Target, Primosomal replication protein N from Pelistega: MNQLNLRARVIEVKPLRFTPAGIPVQELLLEHCGESLEAGYTRKVEFTVLAVAIGEIAQQVQQVALGTEITIQGFLSSSRKNSSKLVLHIQSAQFARQVPSKVLV

Starting nanobody, numbered sequentially along its chain: EVQLVESGGGQVETGGSLRLSCQASGSVSSIKLMAWFRQRPGKEREFVATIWSLTGTTTYGSSVKGRFTISRDNAKSTVYLQMNSLKPEDTAVYYCYAWMGRSVSWGQGTQVTVSS

Computed backbone of the complex, before any changes:
């Protein structure tokens, strides 16, 4: 099983692109800041991860305002064969209800 | 199933304008995104502009942003590409595209030629 739940903030919305088959792809850069219990202690956890929304989910995440908190269900995959760089593939997402309507530049 | 028919291509001088039209027919309610692509001589087909059916949100390729405008008329099931300030580099076959989630449809293309 390869399933992940992540709460993160959107720090970059890349330009919409298309696969060779014509499928829309929206890439986001996400920042996670949280805490986890490990060995009986609370640890601060911070990282950034590239996320990709392919197909219909691309519409749901398109034009999301920077700084929006997003909760994601998805899976990890390598960026290409034999790469240790991982990408989060978004299957579903929920947004904080105070997402401003802003034009992204 | 969706069928797409482009029109409005032709020859125009540098700095000129053209408006392309793409009429959709068939299962048009299934369309989630419509777009224009182009294929320049000796190049791969490239994205030009999109419009999402649900939100009406538009996006543009970097080489056409500010010069081209995609719009739609839902009553006529038609999407337009207004092309202003045309350059010789815009010479291409322009294709209408519709994405229905599990399938895509392409038009047959319309030639745009920008002369110096």
């Amino acid at each position: 099983m390869n399933q992940l739940n992540l709460r993160a903030r959107v720090i970059e919305v890349k330009p919409l692109r298309f696969t060779p088959a014509g499928i829309p792809v929206q890439e986001l850069l996400l920042e996670h800041c949280g805490e986890s219990l490990e060995a009986g202690y609370t640890r601060k956890v911070e990282f950034t991860v590239l996320a990709v929304a392919i197909g219909e989910i691309a519409q749901q995440v398109q034009q999301v305002a920077l700084g929006t908190e997003i909760t994601i269900q998805g899976f990890l995959s390598s960026s290409r064969k034999n790469s240790s760089k991982l990408v989060l593939h978004i299957q579903s997402a929920q947004f904080a209800r105070q997402v401003p309507s802003k034009v992204l530049v | 199933e969706v069928q797409l028919v482009e029109s409005g291509g032709g020859q125009v001088e540098t700095g000129g304008s053209l408006r392309l039209s793409c009429q959709a027919s068939g299962s048009v309610s299934s369309i989630k995104l419509m777009a224009w692509f182009r294929q320049r001589p000796g190049k791969e087909r490239e994205f030009v502009a999109t419009i999402w059916s649900l939100t009406g949100t538009t996006t543009y390729g970097s080489s056409v942003k500010g010069r081209f405008t995609i719009s739609r008329d839902n009553a006529k099931s038609t999407v337009y590409l207004q092309m202003n300030s045309l350059k010789p580099e815009d010479t291409a076959v322009y294709y209408c595209y519709a994405w229905m989630g599990r399938s895509v449809s392409w038009g047959q293309g319309t030639q745009v030629t920008v002369s110096s």

Every structure here is computed rather than measured, and every outcome comes from comparing the scores of predicted interfaces.

What does Trp99→Asn do in the binder's CDR3? The starting design, the first incumbent, has no reliable pose, so the tryptophan has no known contacts.

Prediction: The variant ranks lower. A small polar amide replaces a broad aromatic ring, but the pose stays uncertain and no contact explains the result.

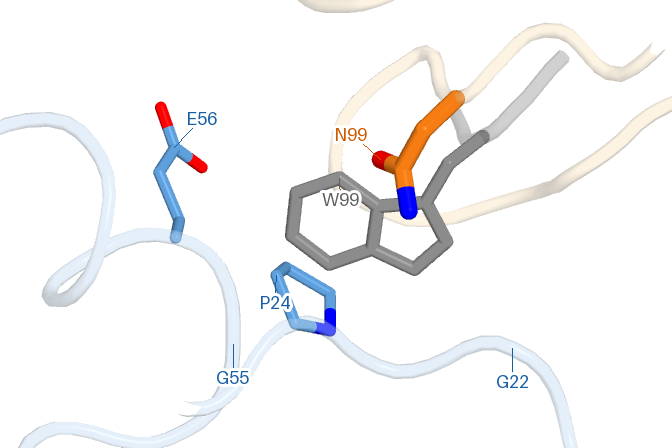
Trp99→Asn near the target's Gly22, Pro24, Gly55 and Glu56, with the old side chain gray, the new one orange and target residues blue. Only one of the repeated predictions is pictured each time, with dashes for its possible hydrogen bonds; the text goes by what most predictions agree on, which may be fewer bonds.

How does Trp99→Val fare at the same unplaced position?

Prediction: Binding is predicted to weaken, again without a settled pose. Valine is nonpolar, so keeping that property alone does not seem to make up for the ring.

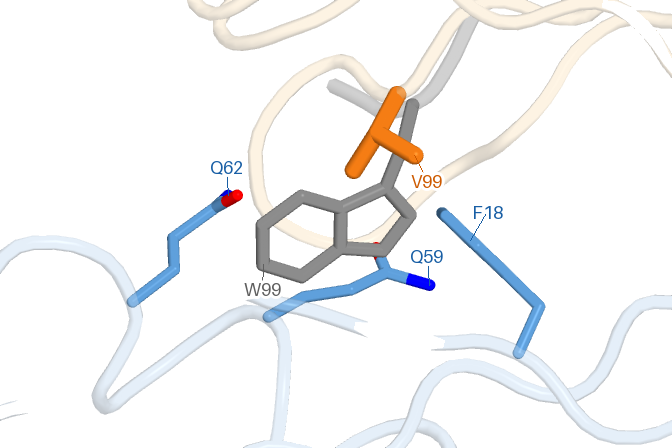
Trp99→Val with the target's Phe18, Gln59 and Gln62, the old binder laid onto the new pose.

What about Leu33→Ile + Trp52→Met + Tyr97→Trp, a substitution in each CDR, all at residues without established partners?

Prediction: This is a predicted loss. The binder still cannot be placed with confidence, and the effects cannot be separated.

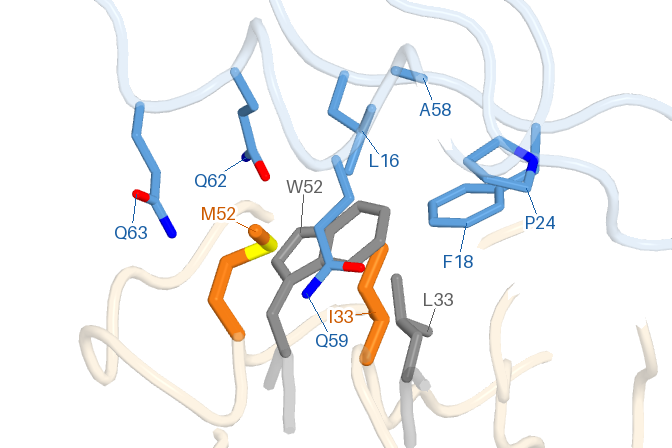
Leu33→Ile + Trp52→Met near the target's Leu16, Phe18, Pro24, Ala58, Gln59, Gln62 and Gln63.

What follows from Leu54→Tyr in CDR2, where the leucine's contacts are unknown?

Prediction: The ranking is about the same. The added ring and hydroxyl leave the pose unresolved, and the starting design stays.

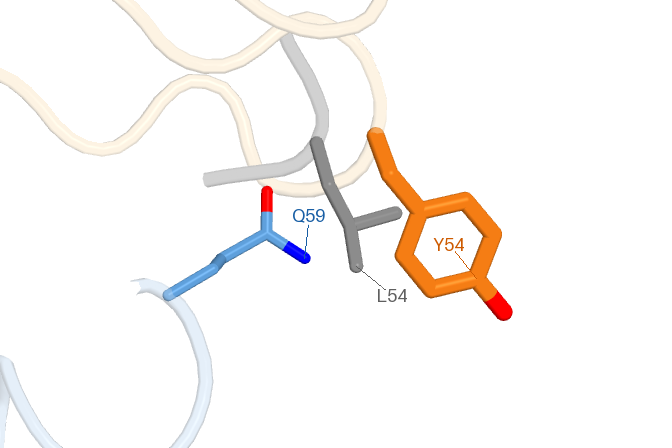
Leu54→Tyr beside the target's Gln59.

How does Leu33→Met + Trp52→Phe + Thr58→Glu compare? None of these CDR1 and CDR2 residues has a defined contact.

Prediction: It is inferior by the score. The round combines a more flexible side chain, a smaller ring and a new negative charge, and no dependable pose shows which matters.

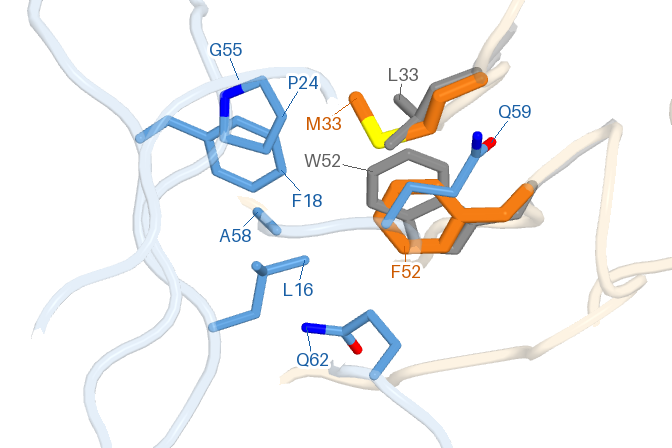
Leu33→Met + Trp52→Phe near the target's Leu16, Phe18, Pro24, Gly55, Ala58, Gln59 and Gln62.

What happens with Tyr97→Val, at a CDR3 residue with no assigned partner?

Prediction: The variant is predicted to bind more weakly. Valine gives up both ring and hydroxyl, though the docking is too uncertain to show what either did.

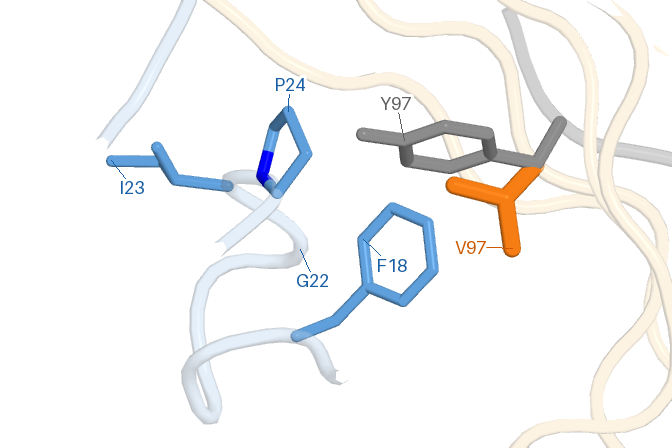
Tyr97→Val near the target's Phe18, Gly22, Ile23 and Pro24.

Where does Trp52→Phe + Leu54→Ile + Gly101→Ser land, with no trustworthy contacts for these CDR2 and CDR3 residues?

Prediction: It ranks lower and remains unplaced. Every variant that replaces the binder's Trp52 has lost, but always with other substitutions, so the case for that ring is only suggestive.

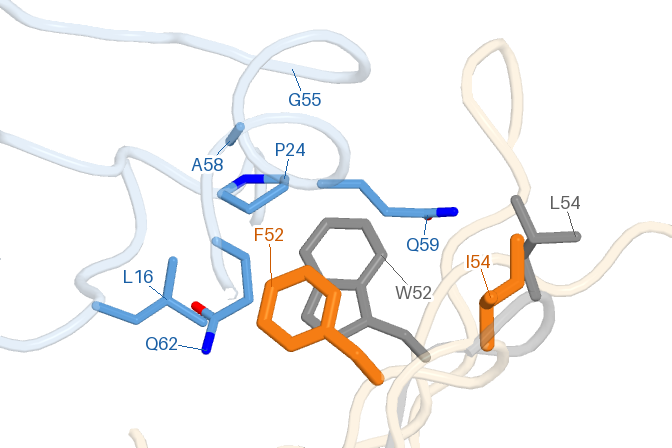
Trp52→Phe + Leu54→Ile near the target's Leu16, Pro24, Gly55, Ala58, Gln59 and Gln62.

What does Leu33→Phe do in CDR1, where the leucine has no identified partner?

Prediction: It is predicted to weaken binding. A bulkier, stiffer side chain brings no convincing pose, leaving the cause open.

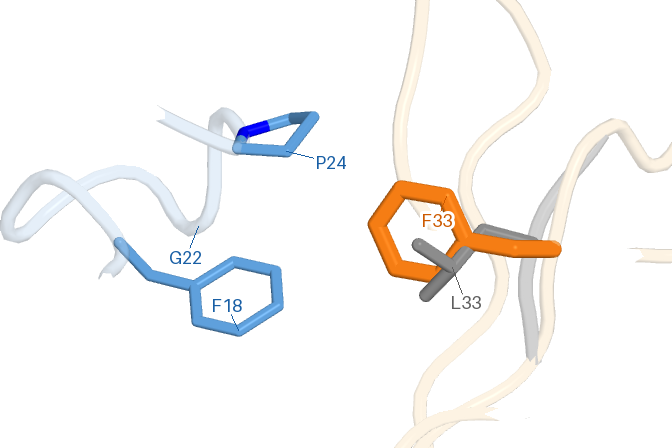
Leu33→Phe near the target's Phe18, Gly22 and Pro24.

How does Tyr97→Gln fare, with the tyrosine's contacts still undefined?

Prediction: The result is a predicted loss, with no firm pose. Glutamine can form hydrogen bonds, yet like valine it falls short, perhaps for lack of tyrosine's shape and reach.

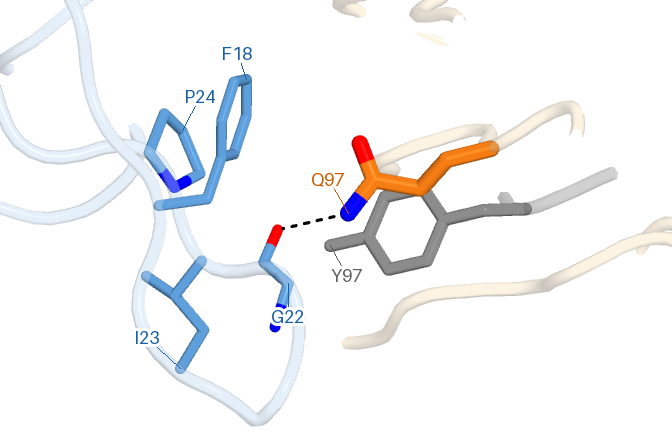
Tyr97→Gln near the target's Phe18, Gly22, Ile23 and Pro24.

What does Leu33→Met do on its own, starting from the same unplaced leucine?

Prediction: It is predicted to strengthen binding and becomes the incumbent. A credible pose appears, with the binder's Met33 against Phe18 and Pro24 on the target's strands. An unbranched, flexible chain may fit between these rings better than leucine or phenylalanine. The earlier loss involving Met33 therefore probably came from Trp52→Phe, Thr58→Glu or both.

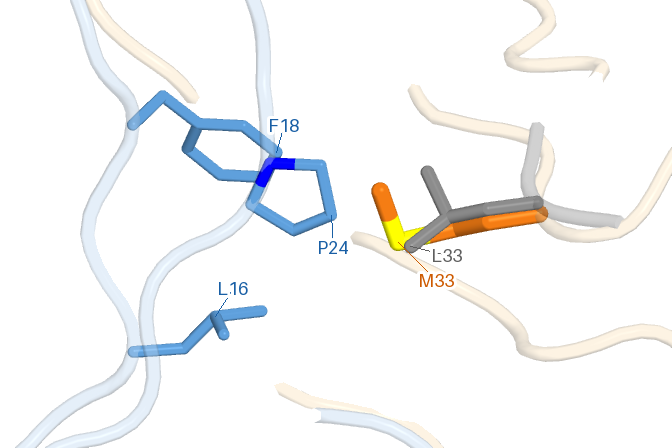
Leu33→Met with the target's Leu16, Phe18 and Pro24.

What is the effect of Thr57→Ile in CDR2, where the threonine only grazes the target's Gln62?

Prediction: The variant is superior by the score and is carried forward. The binder's Ile57 rests against the target's Gln63 in a loop. Its longer nonpolar side chain probably covers more of the glutamine's carbon stem.

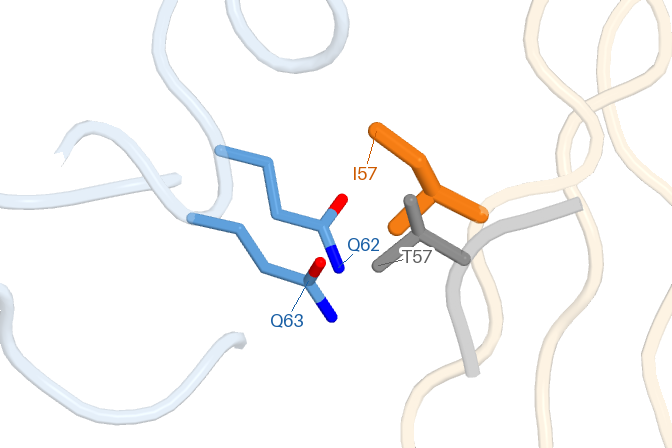
Thr57→Ile beside the target's Gln62 and Gln63.

What about Met33→Ile + Thr50→Pro + Trp99→Leu? Met33 touches the target's Phe18 and Pro24, Thr50 in CDR2 also meets Phe18, and Trp99 lies across the target's Ile23, Pro24, Gly55 and Glu56.

Prediction: The predicted loss is large, and the pose becomes unreliable. Isoleucine may fit less well than methionine, and proline may distort the binder's backbone, but no substitution is tested alone.

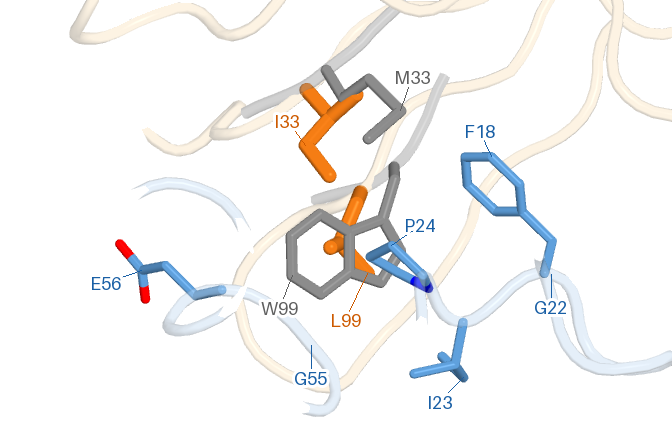
Met33→Ile + Trp99→Leu near the target's Phe18, Gly22, Ile23, Pro24, Gly55 and Glu56.

What does Thr58→Ile do at a CDR2 position with no lasting target contact?

Prediction: It ranks higher and joins the incumbent. The isoleucine has no steady partner either, although the binder's Trp52 now reaches the target's Glu56. The effect may be indirect, through the shape of CDR2, but the contacts do not establish this.

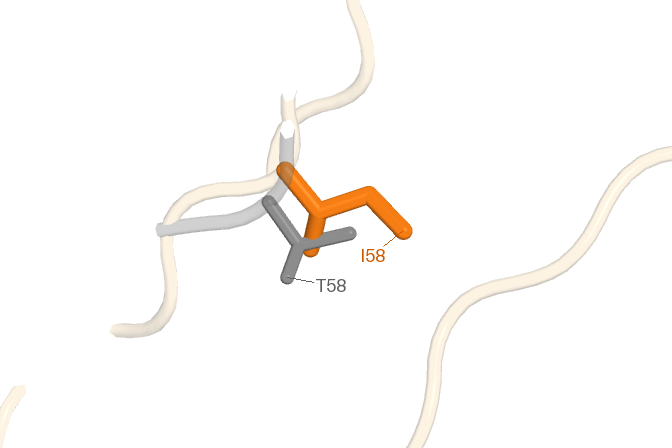
Thr58→Ile, with no target residue close enough to draw.

How does Thr59→Trp in CDR2 fare? The threonine sits against the target's Leu16 and hydrogen-bonds to its Gln62.

Prediction: The design is predicted to bind more weakly. The new ring spreads over the target's Val13, Lys14, Pro15, Leu16 and Val105, but the hydrogen bond goes. The binder's Thr50, Trp52 and Thr55 gain contacts with the target's Leu16, Gln62 and Gln63, respectively. Meanwhile Trp52 leaves the target's Glu56, Thr55 loses a hydrogen bond to its Gln59, and Ile57 leaves its Gln63. The bulk seems to shift CDR2, at a cost the extra surface does not repay.

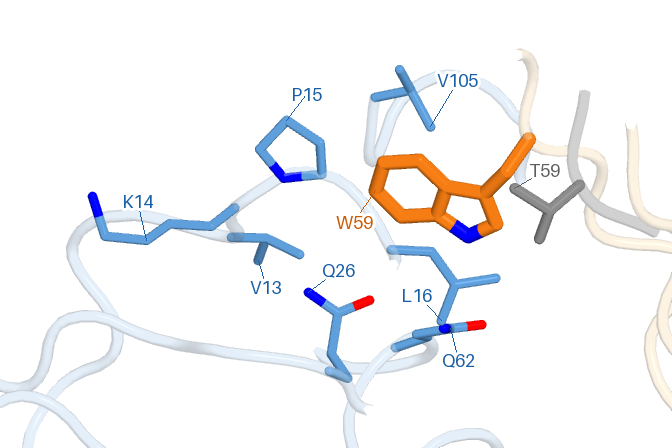
Thr59→Trp with the target's Val13, Lys14, Pro15, Leu16, Gln26, Gln62 and Val105.

What comes of Thr55→Asn in CDR2? The threonine leans on the target's helical Gln59 and hydrogen-bonds to it through backbone and side chain.

Prediction: There is no clear change, so the incumbent stays. Asparagine keeps the packing without those hydrogen bonds, and the binder's Trp52 loses touch with the target's Glu56. The contacts do not explain why this costs so little.

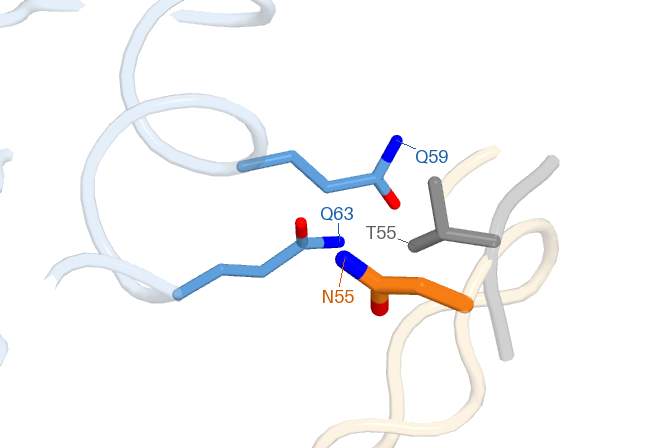
Thr55→Asn beside the target's Gln59 and Gln63.

How does Ile57→Asn + Thr59→Gln + Tyr97→Leu compare? Ile57 rests on the target's Gln63, and Thr59 engages its Leu16 and Gln62. Tyr97 touches the target's Phe18 and Gly22 and hydrogen-bonds to the Gly22 backbone.

Prediction: It ranks far lower and has no dependable pose. Nonpolar packing at binder position 57, the compact residue at 59 and the ring and hydroxyl at 97 all go together, so any could contribute.

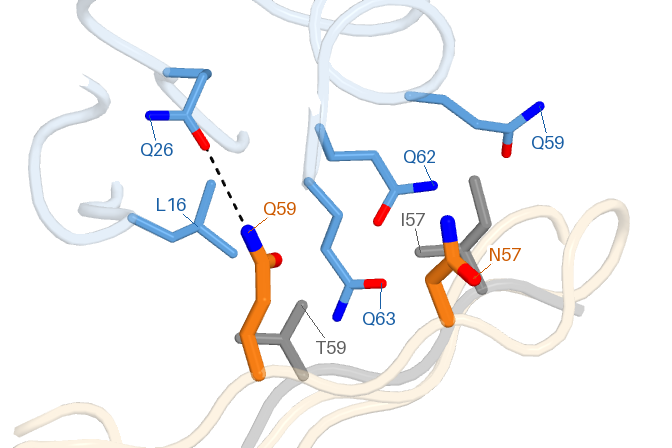
Ile57→Asn + Thr59→Gln near the target's Leu16, Gln26, Gln59, Gln62 and Gln63.

What does Ser53→Ile + Thr55→Asn + Trp99→Leu do? Ser53 in CDR2 has no steady partner, Thr55 packs and hydrogen-bonds with the target's Gln59, and Trp99 covers the target's Pro24, Gly55 and Glu56.

Prediction: Binding is predicted to strengthen, and all three enter the incumbent. The binder's Ile53 brushes the target's Gln59, Asn55 packs against that residue and hydrogen-bonds to its backbone, and Leu99 keeps only the Pro24 contact. The backbone of the binder's Ile58 gains a hydrogen bond to the target's Gln63. CDR2 may be seated better, but no substitution can take the credit: Thr55→Asn alone is neutral, and Trp99→Leu also appears in a large loss.

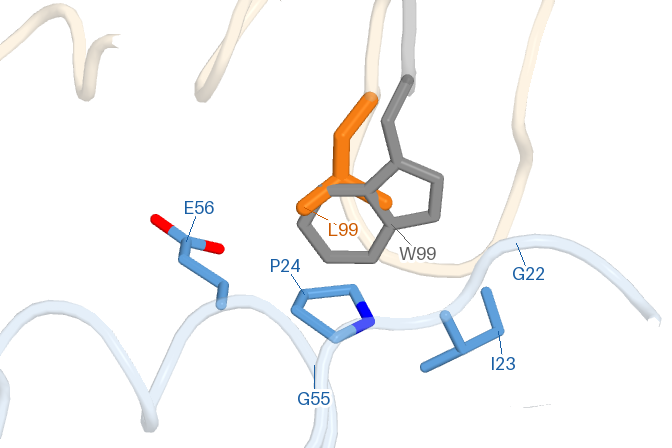
Trp99→Leu near the target's Gly22, Ile23, Pro24, Gly55 and Glu56.

What is the effect of Asn55→Gln + Thr59→Val + Tyr97→Phe? Asn55 hydrogen-bonds to the target's Gln59 backbone, Thr59 touches its Leu16 and now hydrogen-bonds to its Gln63, and Tyr97 bonds to its Gly22 backbone.

Prediction: The variant is predicted to bind much more weakly. The new residues still pack against the target's Gln59, Leu16 and Gly22, and the binder's Trp106 also reaches Gly22. However, their hydrogen bonds vanish, as does the one from the binder's Leu54 backbone to the target's Gln59. Valine and phenylalanine lack the hydroxyls, and glutamine moves the amide outward. With packing largely kept, the lost bonds are the likely cause, though their shares are unknown.

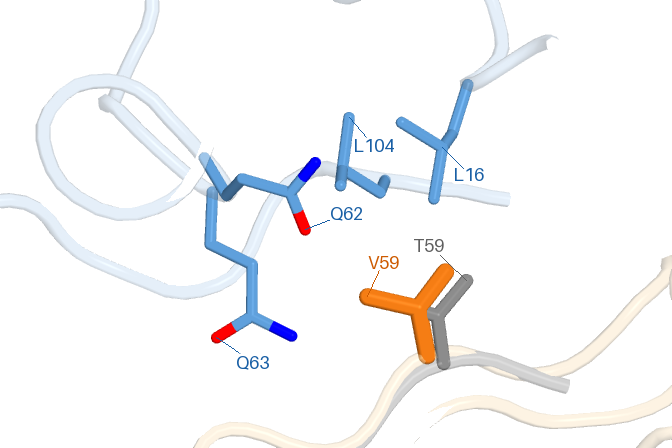
Thr59→Val with the target's Leu16, Gln62, Gln63 and Leu104.

The best design overall carries Leu33→Met + Ser53→Ile + Thr55→Asn + Thr57→Ile + Thr58→Ile + Trp99→Leu. It ranks far higher than the start, and its predicted interface is moderately confident.

Final sequence: EVQLVESGGGQVETGGSLRLSCQASGSVSSIKMMAWFRQRPGKEREFVATIWILNGIITYGSSVKGRFTISRDNAKSTVYLQMNSLKPEDTAVYYCYALMGRSVSWGQGTQVTVSS

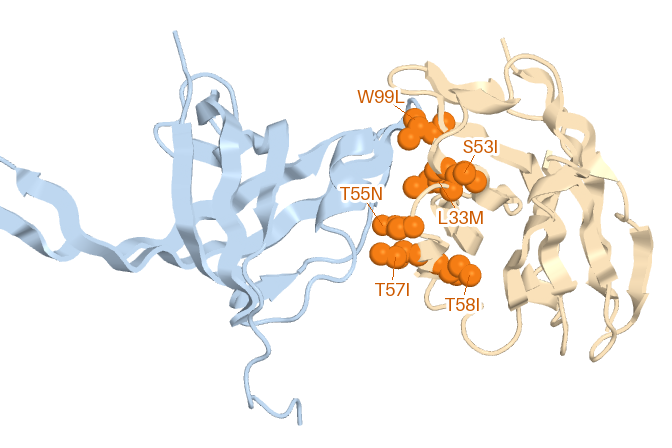
The final complex, with the target pale blue, the binder pale orange and side chains that differ from the start as orange spheres.

What does this target want from a binder? The predictions favor nonpolar cover for its Phe18 and Pro24. Flexible methionine at binder position 33 touches both, with Thr50 and framework residues Phe37 and Phe47 on Phe18, and Leu99 on Pro24. The binder's broad Trp52 spans the target's Pro24, Glu56, Ala58, Gln59 and Gln62, while isoleucine at 57 suits the target's Gln62 and Gln63. Isoleucine is also favored at binder position 58, apparently indirectly.

Around this packing, the predictions favor well-placed polar groups. The binder's Tyr97 hydrogen-bonds to the target's Gly22 backbone, its compact Thr59 to Gln63, and its Asn55 to the Gln59 backbone, although threonine does about as well at 55. The backbones of the binder's Leu54 and Ile58 add bonds to the target's Gln59 and Gln63. The binder's Lys32 forms a salt bridge with the target's Glu56, a pairing no round tests.

The predictions count against phenylalanine at binder position 33, tryptophan at 59, and valine or glutamine at 97, as well as asparagine or valine at 99, though all but the tryptophan are judged without a reliable pose. Combined substitutions also warn against replacing the binder's Trp52, putting proline at 50, or removing the hydroxyls at 59 and 97.